The target is a two-component system response regulator from Deinococcus, possibly a single domain of it: MSTRSLPVLLAEDNEGYSYLTRRLLERINPAFDVQVARDGQEALSAVREHPPRLMLLDLVMPSLSGLELLRHLKSDPSTSAMPIIVLTGHDDDHNVRGAYQQYANAVLIKPDTPERLQAALSALNAFWFHHVLFAPDRPPSSELS

The starting design is a minibinder of 63 residues: PSPKERREILEVYEEIARLYPEEIKHLNPERLMELVVRMYRFKKNNIFPTRQDVIDFIKRLAQ

Computed backbone of the complex, before any changes:
């Protein structure tokens, strides 16, 4: 059973965090084709050139105008249907409220350990991609993970 | 699951039943449990989807 490439865009300007997140995503689902954008212009170019099935958008890093990028993508009919999961800091009510006001699909409180990050990314994969990835033409009963 | 996890899962079920009563009435018990487990994993991992995205997921489970 071969899998197809699932393009995922990670908008994150911290190189260490982006490397870890990409590695974890690829381990969780080898079909993921993870691209990293380190600023809003890179993110816009990436979305237009290779539309992702899902975008992770880190609002914690101030070098990204994350809420403006979110607003732009959700106001444009060509990108508004793309799921955008925003990552934000603990107790960051401004960014949480802004993300929902600009129609983010979900907010993830940014995990503070690699193990918690892996668990969160696994949950995102199961929610948005389980139907596609774990529905070969007659799987028995292992689809719940 | 531990007794604590079972209690937490029941709380998630009760919340889902309160928030999405019309949407879940079309789910068989297996699909409803699938929804509950996935929402429990979201809660445990501080992932907060919008109402519309949960509704969309429920619709996919019903198909």

The site combines a target strand, Ala106 to Ile109, with a largely hydrophobic helical face that includes Ala120, Ala123, Leu124, Phe127 and Trp128. The binder lays its third and fourth helices against this face, while the short strand and loops between them form backbone hydrogen bonds with target Asn105, Val107 and Ile109. All structures here are predicted, and every verdict on binding is computed from them rather than measured. Each candidate carries one replacement and is compared with the incumbent, the best design up to that point.

## Candidate 1: F57Y

The replacement F57Y is predicted to be advantageous, and this candidate becomes the incumbent. In the binder's fourth helix, Phe57 rests against target Phe127, and Tyr57 does the same. Tyrosine keeps the aromatic ring and adds a hydroxyl, but no new hydrogen bond appears, so the contacts leave the gain unexplained.

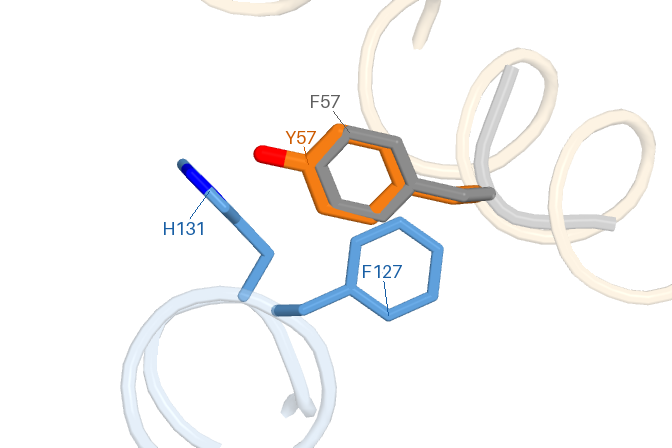
F57Y beside target Phe127 and His131, with the old side chain in gray, the new one in orange and target residues in blue. Each close-up shows one of several predicted models, with close polar atoms joined by dashes; the description keeps to bonds found in a majority of the models.

## Candidate 2: F48K

Predicted affinity falls with F48K, and the incumbent stands. Phe48, in the binder's strand, uses its backbone to hydrogen-bond with target Tyr100 and the backbone of Val107. The lysine variant cannot be placed reliably on the target. Lysine has the same backbone groups, so the aromatic side chain may help to seat the strand.

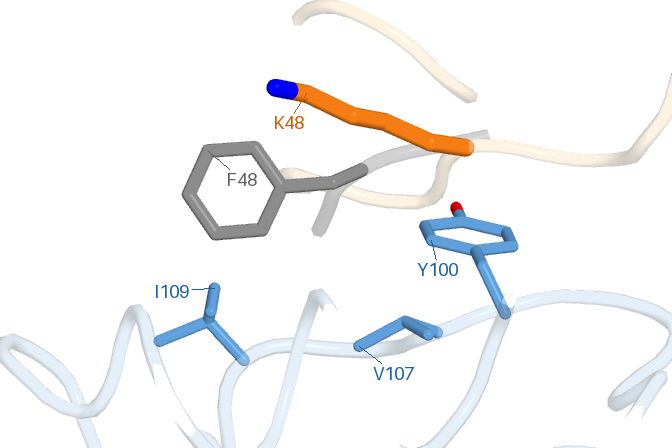
F48K with target Tyr100, Val107 and Ile109.

## Candidate 3: D53W

D53W is expected to hurt binding and is not kept. Asp53, in the binder's fourth helix, hydrogen-bonds to target Asn105 and lies against both that residue and Trp128. With tryptophan, no dependable model of the complex emerges. A bulky ring is plausibly a poor substitute for a small polar partner of Asn105.

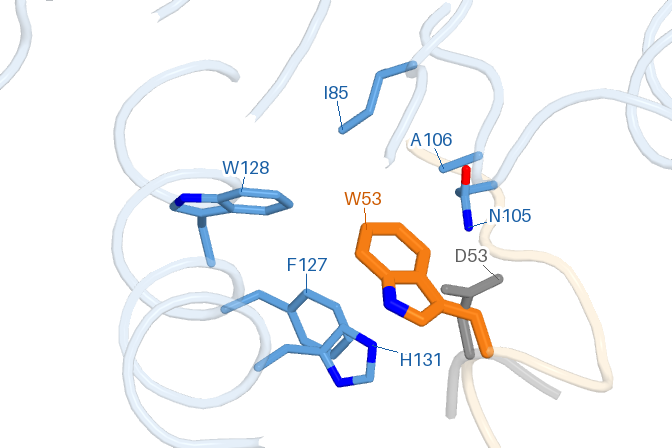
D53W among target residues including Asn105, Phe127 and Trp128.

## Candidate 4: T50A

With T50A, predicted affinity rises, and the replacement is carried forward. Thr50, in the loop after the binder's strand, touches target Tyr100 and Asn105 and shares a backbone hydrogen bond with the latter. Ala50 keeps both interactions with Asn105 and gives up Tyr100. That contact appears dispensable, and a smaller side chain may let the loop settle more comfortably.

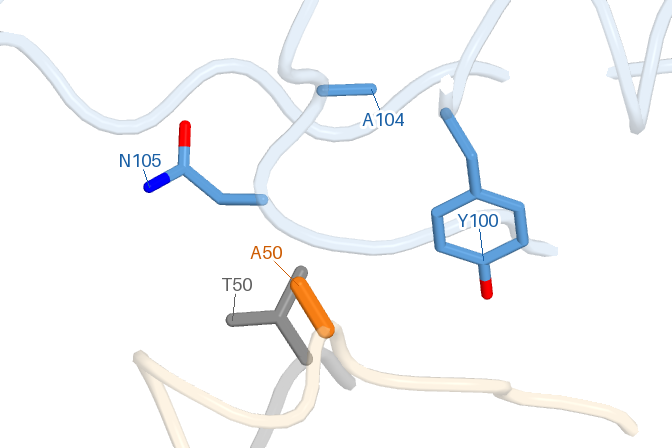
T50A next to target Tyr100, Ala104 and Asn105.

## Candidate 5: E34R

E34R is predicted to be tolerated without benefit, so the incumbent retains Glu34. This residue of the binder's third helix only grazes target His130, and Arg34 is similarly peripheral at target Phe134. Indifference to a charge reversal suggests that the position contributes little to the interface.

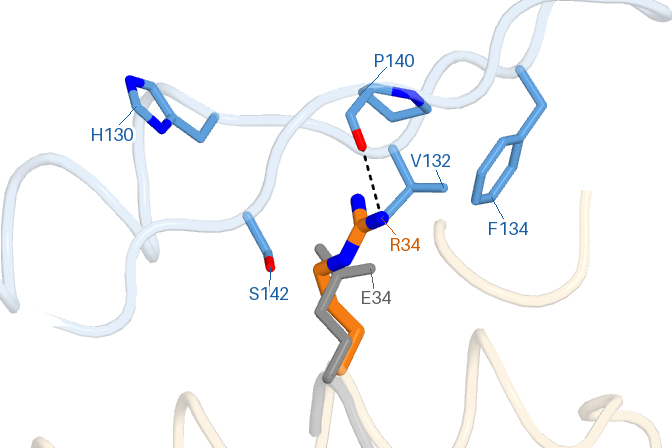
E34R near target residues including His130, Val132 and Phe134.

## Candidate 6: F42W

F42W is predicted to be severely damaging and is discarded. From the binder's third helix, Phe42 nestles among target Ala123, Leu124, Phe127 and Trp128. Trp42 forms a hydrogen bond to the Ala123 backbone but keeps only the packing against Phe127. The binder also shifts, and its Ile47 loses target Leu108. The indole seems too large for this hydrophobic pocket, at a cost the new bond cannot repay.

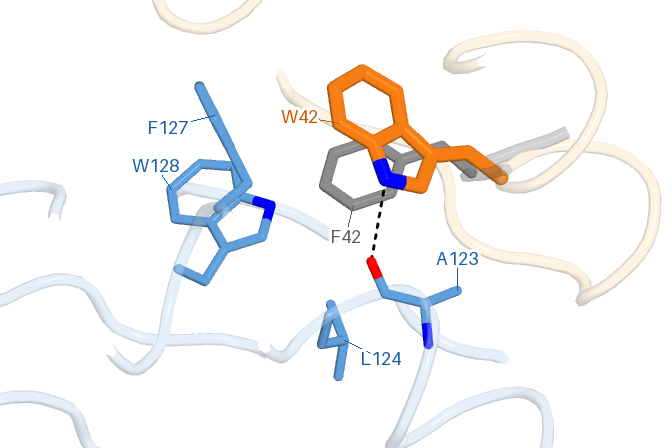
F42W against target Ala123, Leu124, Phe127 and Trp128.

## Candidate 7: D53Q

Predicted affinity is essentially unchanged by D53Q, and the binder keeps Asp53. Like aspartate, Gln53 hydrogen-bonds to target Asn105 and contacts Trp128, although the binder moves and the residue trades packing against Asn105 for Phe127. The hydrogen bond may therefore matter more here than the negative charge.

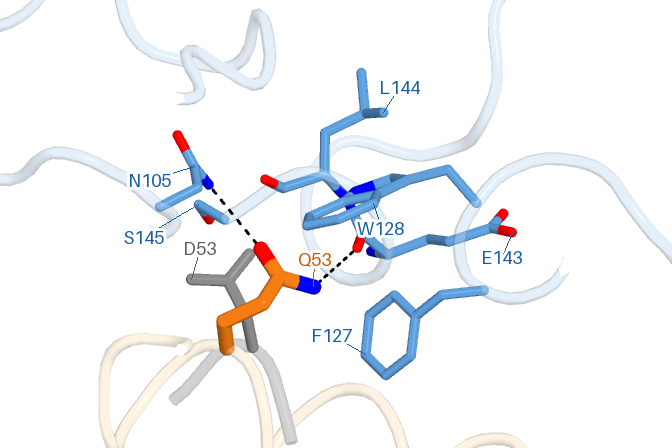
D53Q with target residues including Asn105, Phe127 and Trp128.

## Candidate 8: Y57I

Y57I is expected to hurt, leaving the incumbent in place. Ile57 still meets target Phe127, and binder Arg41 even gains a hydrogen bond to target Ser122 and contact with Ala123. These changes do not account for the decline, though a flat ring may cover Phe127 better than a branched aliphatic group does.

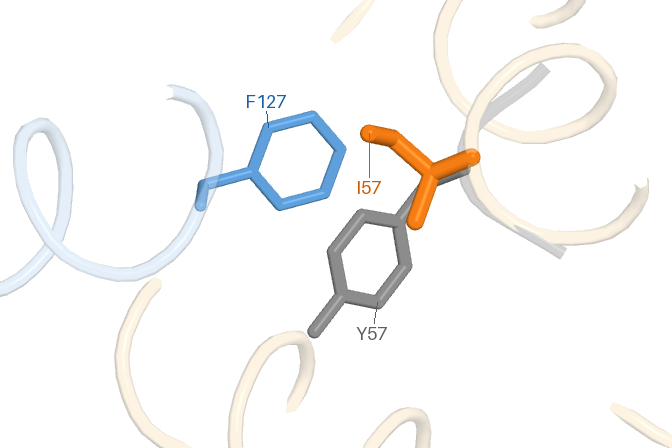
Y57I beside target Phe127.

## Candidate 9: D53W

D53W, now made in a binder carrying Ala50, lowers predicted affinity sharply and is not adopted. Trp53 spreads over target Pro83, Asn105, Ala106, Phe127 and Trp128, while binder Tyr57 and Arg60 gain contacts with target His131 and Leu133, respectively. The hydrogen bond to Asn105, which both aspartate and glutamine supply, is gone. Broader contact apparently does not compensate for putting bulk where a polar partner was.

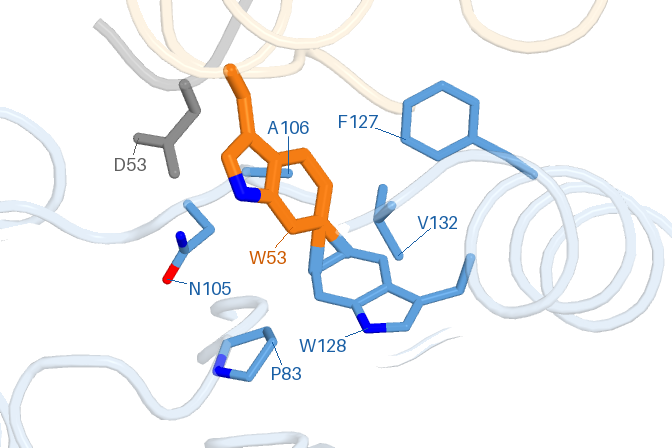
D53W amid target Pro83, Asn105, Ala106, Phe127, Trp128 and Val132.

## Candidate 10: R38Q

R38Q is expected to help and passes into the incumbent. Arg38, in the binder's third helix, leans on target Ala126 and hydrogen-bonds to His130. Gln38 instead bonds to the backbone of target Ala123 and lies against Phe127. Elsewhere, binder Arg41 gains a hydrogen bond to target Ser122 and contact with Ala123, and binder Arg60 bonds to the Phe127 backbone. The shorter, neutral amide may allow both binder helices to sit more snugly.

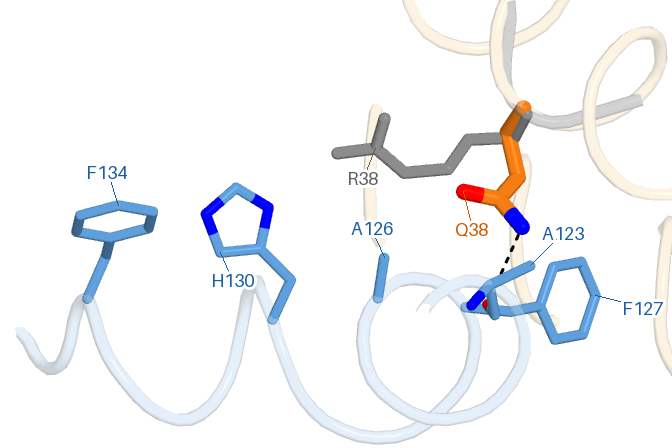
R38Q with target Ala123, Ala126, Phe127, His130 and Phe134.

## Candidate 11: Q38Y

Predicted affinity falls steeply with Q38Y, so the binder retains Gln38. Tyr38 rests on target Ala126, without glutamine's bond to Ala123 or its contact with Phe127. The hydrogen bonds from binder Arg41 to target Ser122 and from binder Arg60 to target Phe127 also disappear, suggesting that a large ring here unsettles the surrounding polar network.

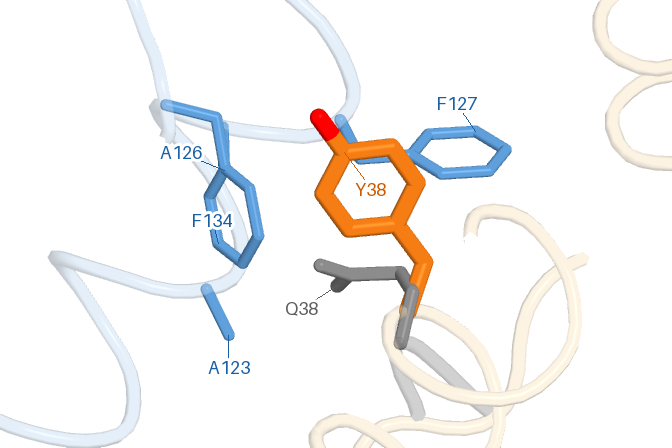
Q38Y near target Ala123, Ala126, Phe127 and Phe134.

## Candidate 12: Y57V

Y57V is predicted to be damaging and is set aside. Val57 maintains contact with target Phe127, but binder Gln38 and Arg60 lose their hydrogen bonds to the target backbone. Valine and isoleucine both lack a ring and both branch at the beta carbon, which helices tend to disfavor. Either property could explain why they trail tyrosine.

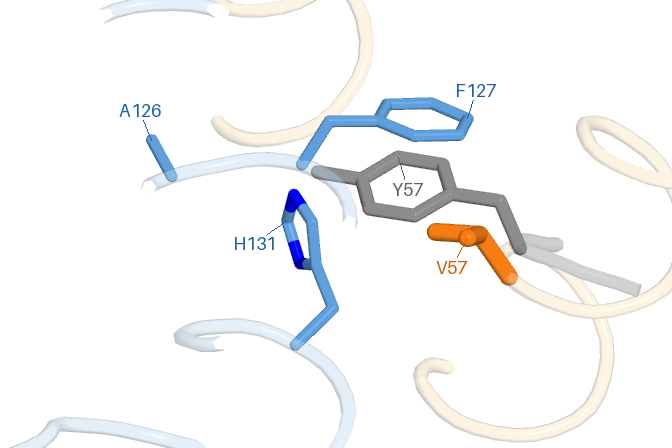
Y57V alongside target Ala126, Phe127 and His131.

## Candidate 13: N46L

N46L raises predicted affinity and yields a new incumbent. In the loop before the binder's strand, Asn46 and Leu46 each form a backbone hydrogen bond with target Ile109 and lie against that residue. Since the partner is unchanged, the gain probably reflects a better match between leucine and the nonpolar side chain of Ile109.

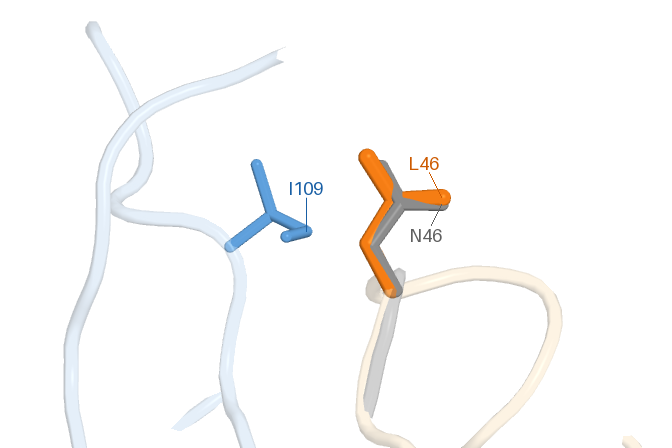
N46L against target Ile109.

## Candidate 14: L46I

L46I is expected to hurt, and Leu46 stays in the binder. Ile46 preserves both the backbone bond and the packing with target Ile109. Farther away, target Phe127 gains contact with binder Asp53 and loses it with binder Met39. Hydrophobicity alone seems insufficient, and branching close to the backbone may suit this loop less well than the shape of leucine.

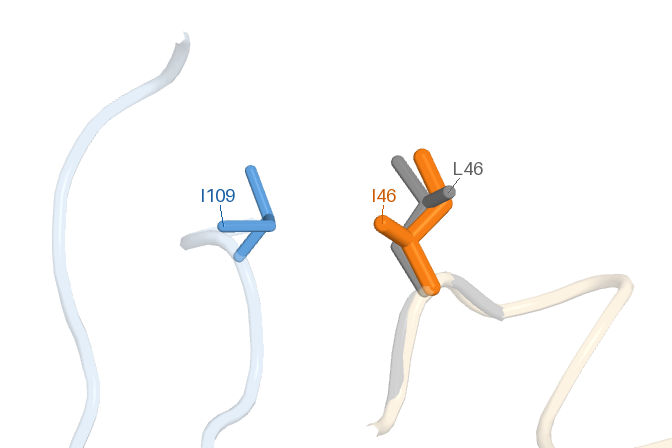
L46I beside target Ile109.

## Candidate 15: Q38F

Q38F is predicted to be strongly damaging, and the incumbent holds. Phe38 touches target Ala126 and Phe127, but its ring cannot reproduce the hydrogen bond to Ala123. Although binder Glu34 picks up target Phe134, binder Met39, Phe42 and Ile47 lose their respective contacts with target Phe127, Leu124 and Leu108. As with tyrosine, an aromatic group here appears to disturb the interface well beyond its own position.

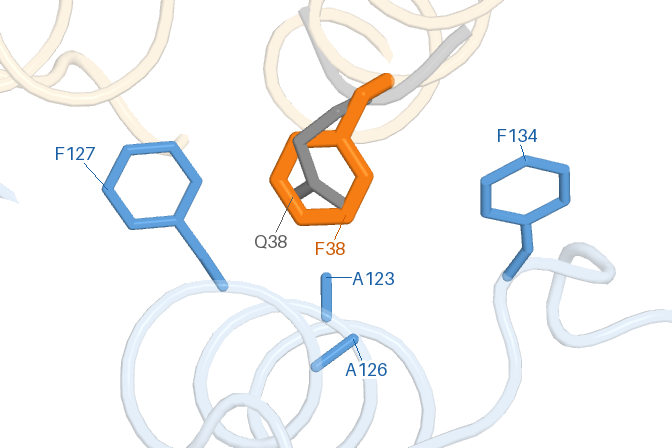
Q38F with target Ala123, Ala126, Phe127 and Phe134.

## Candidate 16: F42E

A large fall in predicted affinity follows F42E, which is not retained. In the incumbent, Phe42 sits against target Ala123, Leu124 and Phe127, whereas the glutamate variant has no trustworthy bound arrangement. Burying a carboxylate among nonpolar groups would be costly. Taken with the tryptophan result, this suggests that the pocket selects for both size and hydrophobicity.

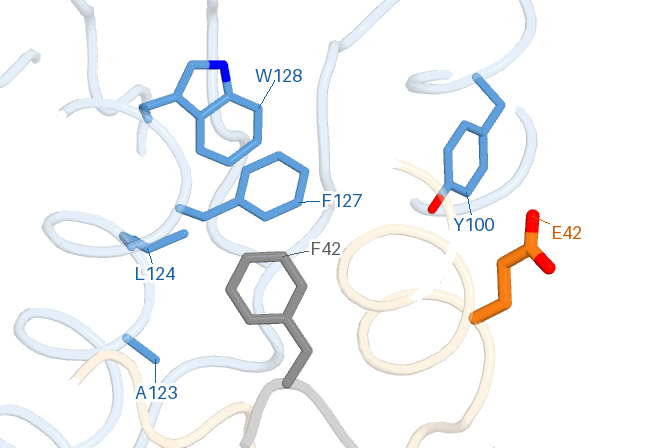
F42E, with the variant superimposed on the earlier design's pose, among target Tyr100, Ala123, Leu124, Phe127 and Trp128.

## The resulting design

The best design overall is candidate 13, which carries R38Q/N46L/T50A/F57Y: PSPKERREILEVYEEIARLYPEEIKHLNPERLMELVVQMYRFKKNLIFPARQDVIDYIKRLAQ

Its predicted binding is far better than that of the starting design, and its interface is modelled with confidence.

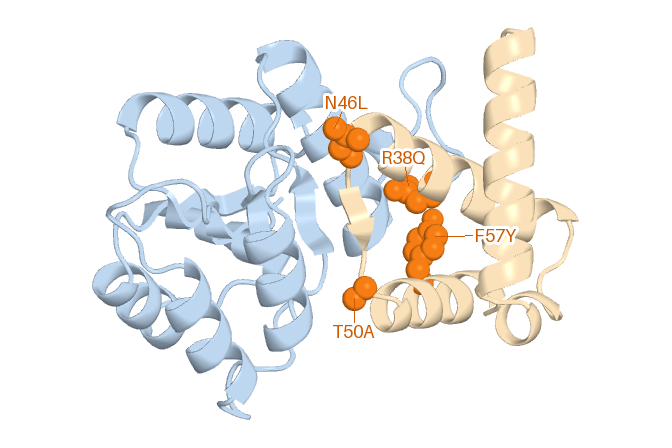
The whole final complex, with the target in pale blue, the binder in pale orange and the side chains that differ from the start as orange spheres.

The predictions favor a binder that pairs with the target's strand while covering the neighboring hydrophobic helix. Binder Leu46, Phe48 and Ala50 supply backbone hydrogen bonds to target Ile109, Val107 and Asn105. Along this stretch, leucine is preferred to asparagine or isoleucine at position 46, phenylalanine to lysine at 48, and the small alanine to threonine at 50. Binder Phe42 and Ile47 form the nonpolar center around target Leu124, while binder Met39 and Tyr57 help cover target Phe127, with tyrosine the best residue tried at 57.

Around this center, the predictions favor modestly sized polar side chains on the binder: glutamine at 38 to reach the backbone of target Ala123, and aspartate or glutamine at 53 to bond with target Asn105. Binder Arg41 and Arg60 add further hydrogen bonds, and position 34 accepts either charge. The replacements to avoid, by prediction, are aromatic rings at 38, tryptophan at 42 or 53, glutamate at 42, lysine at 48, and beta-branched side chains at 46 or 57, even where they create new contacts.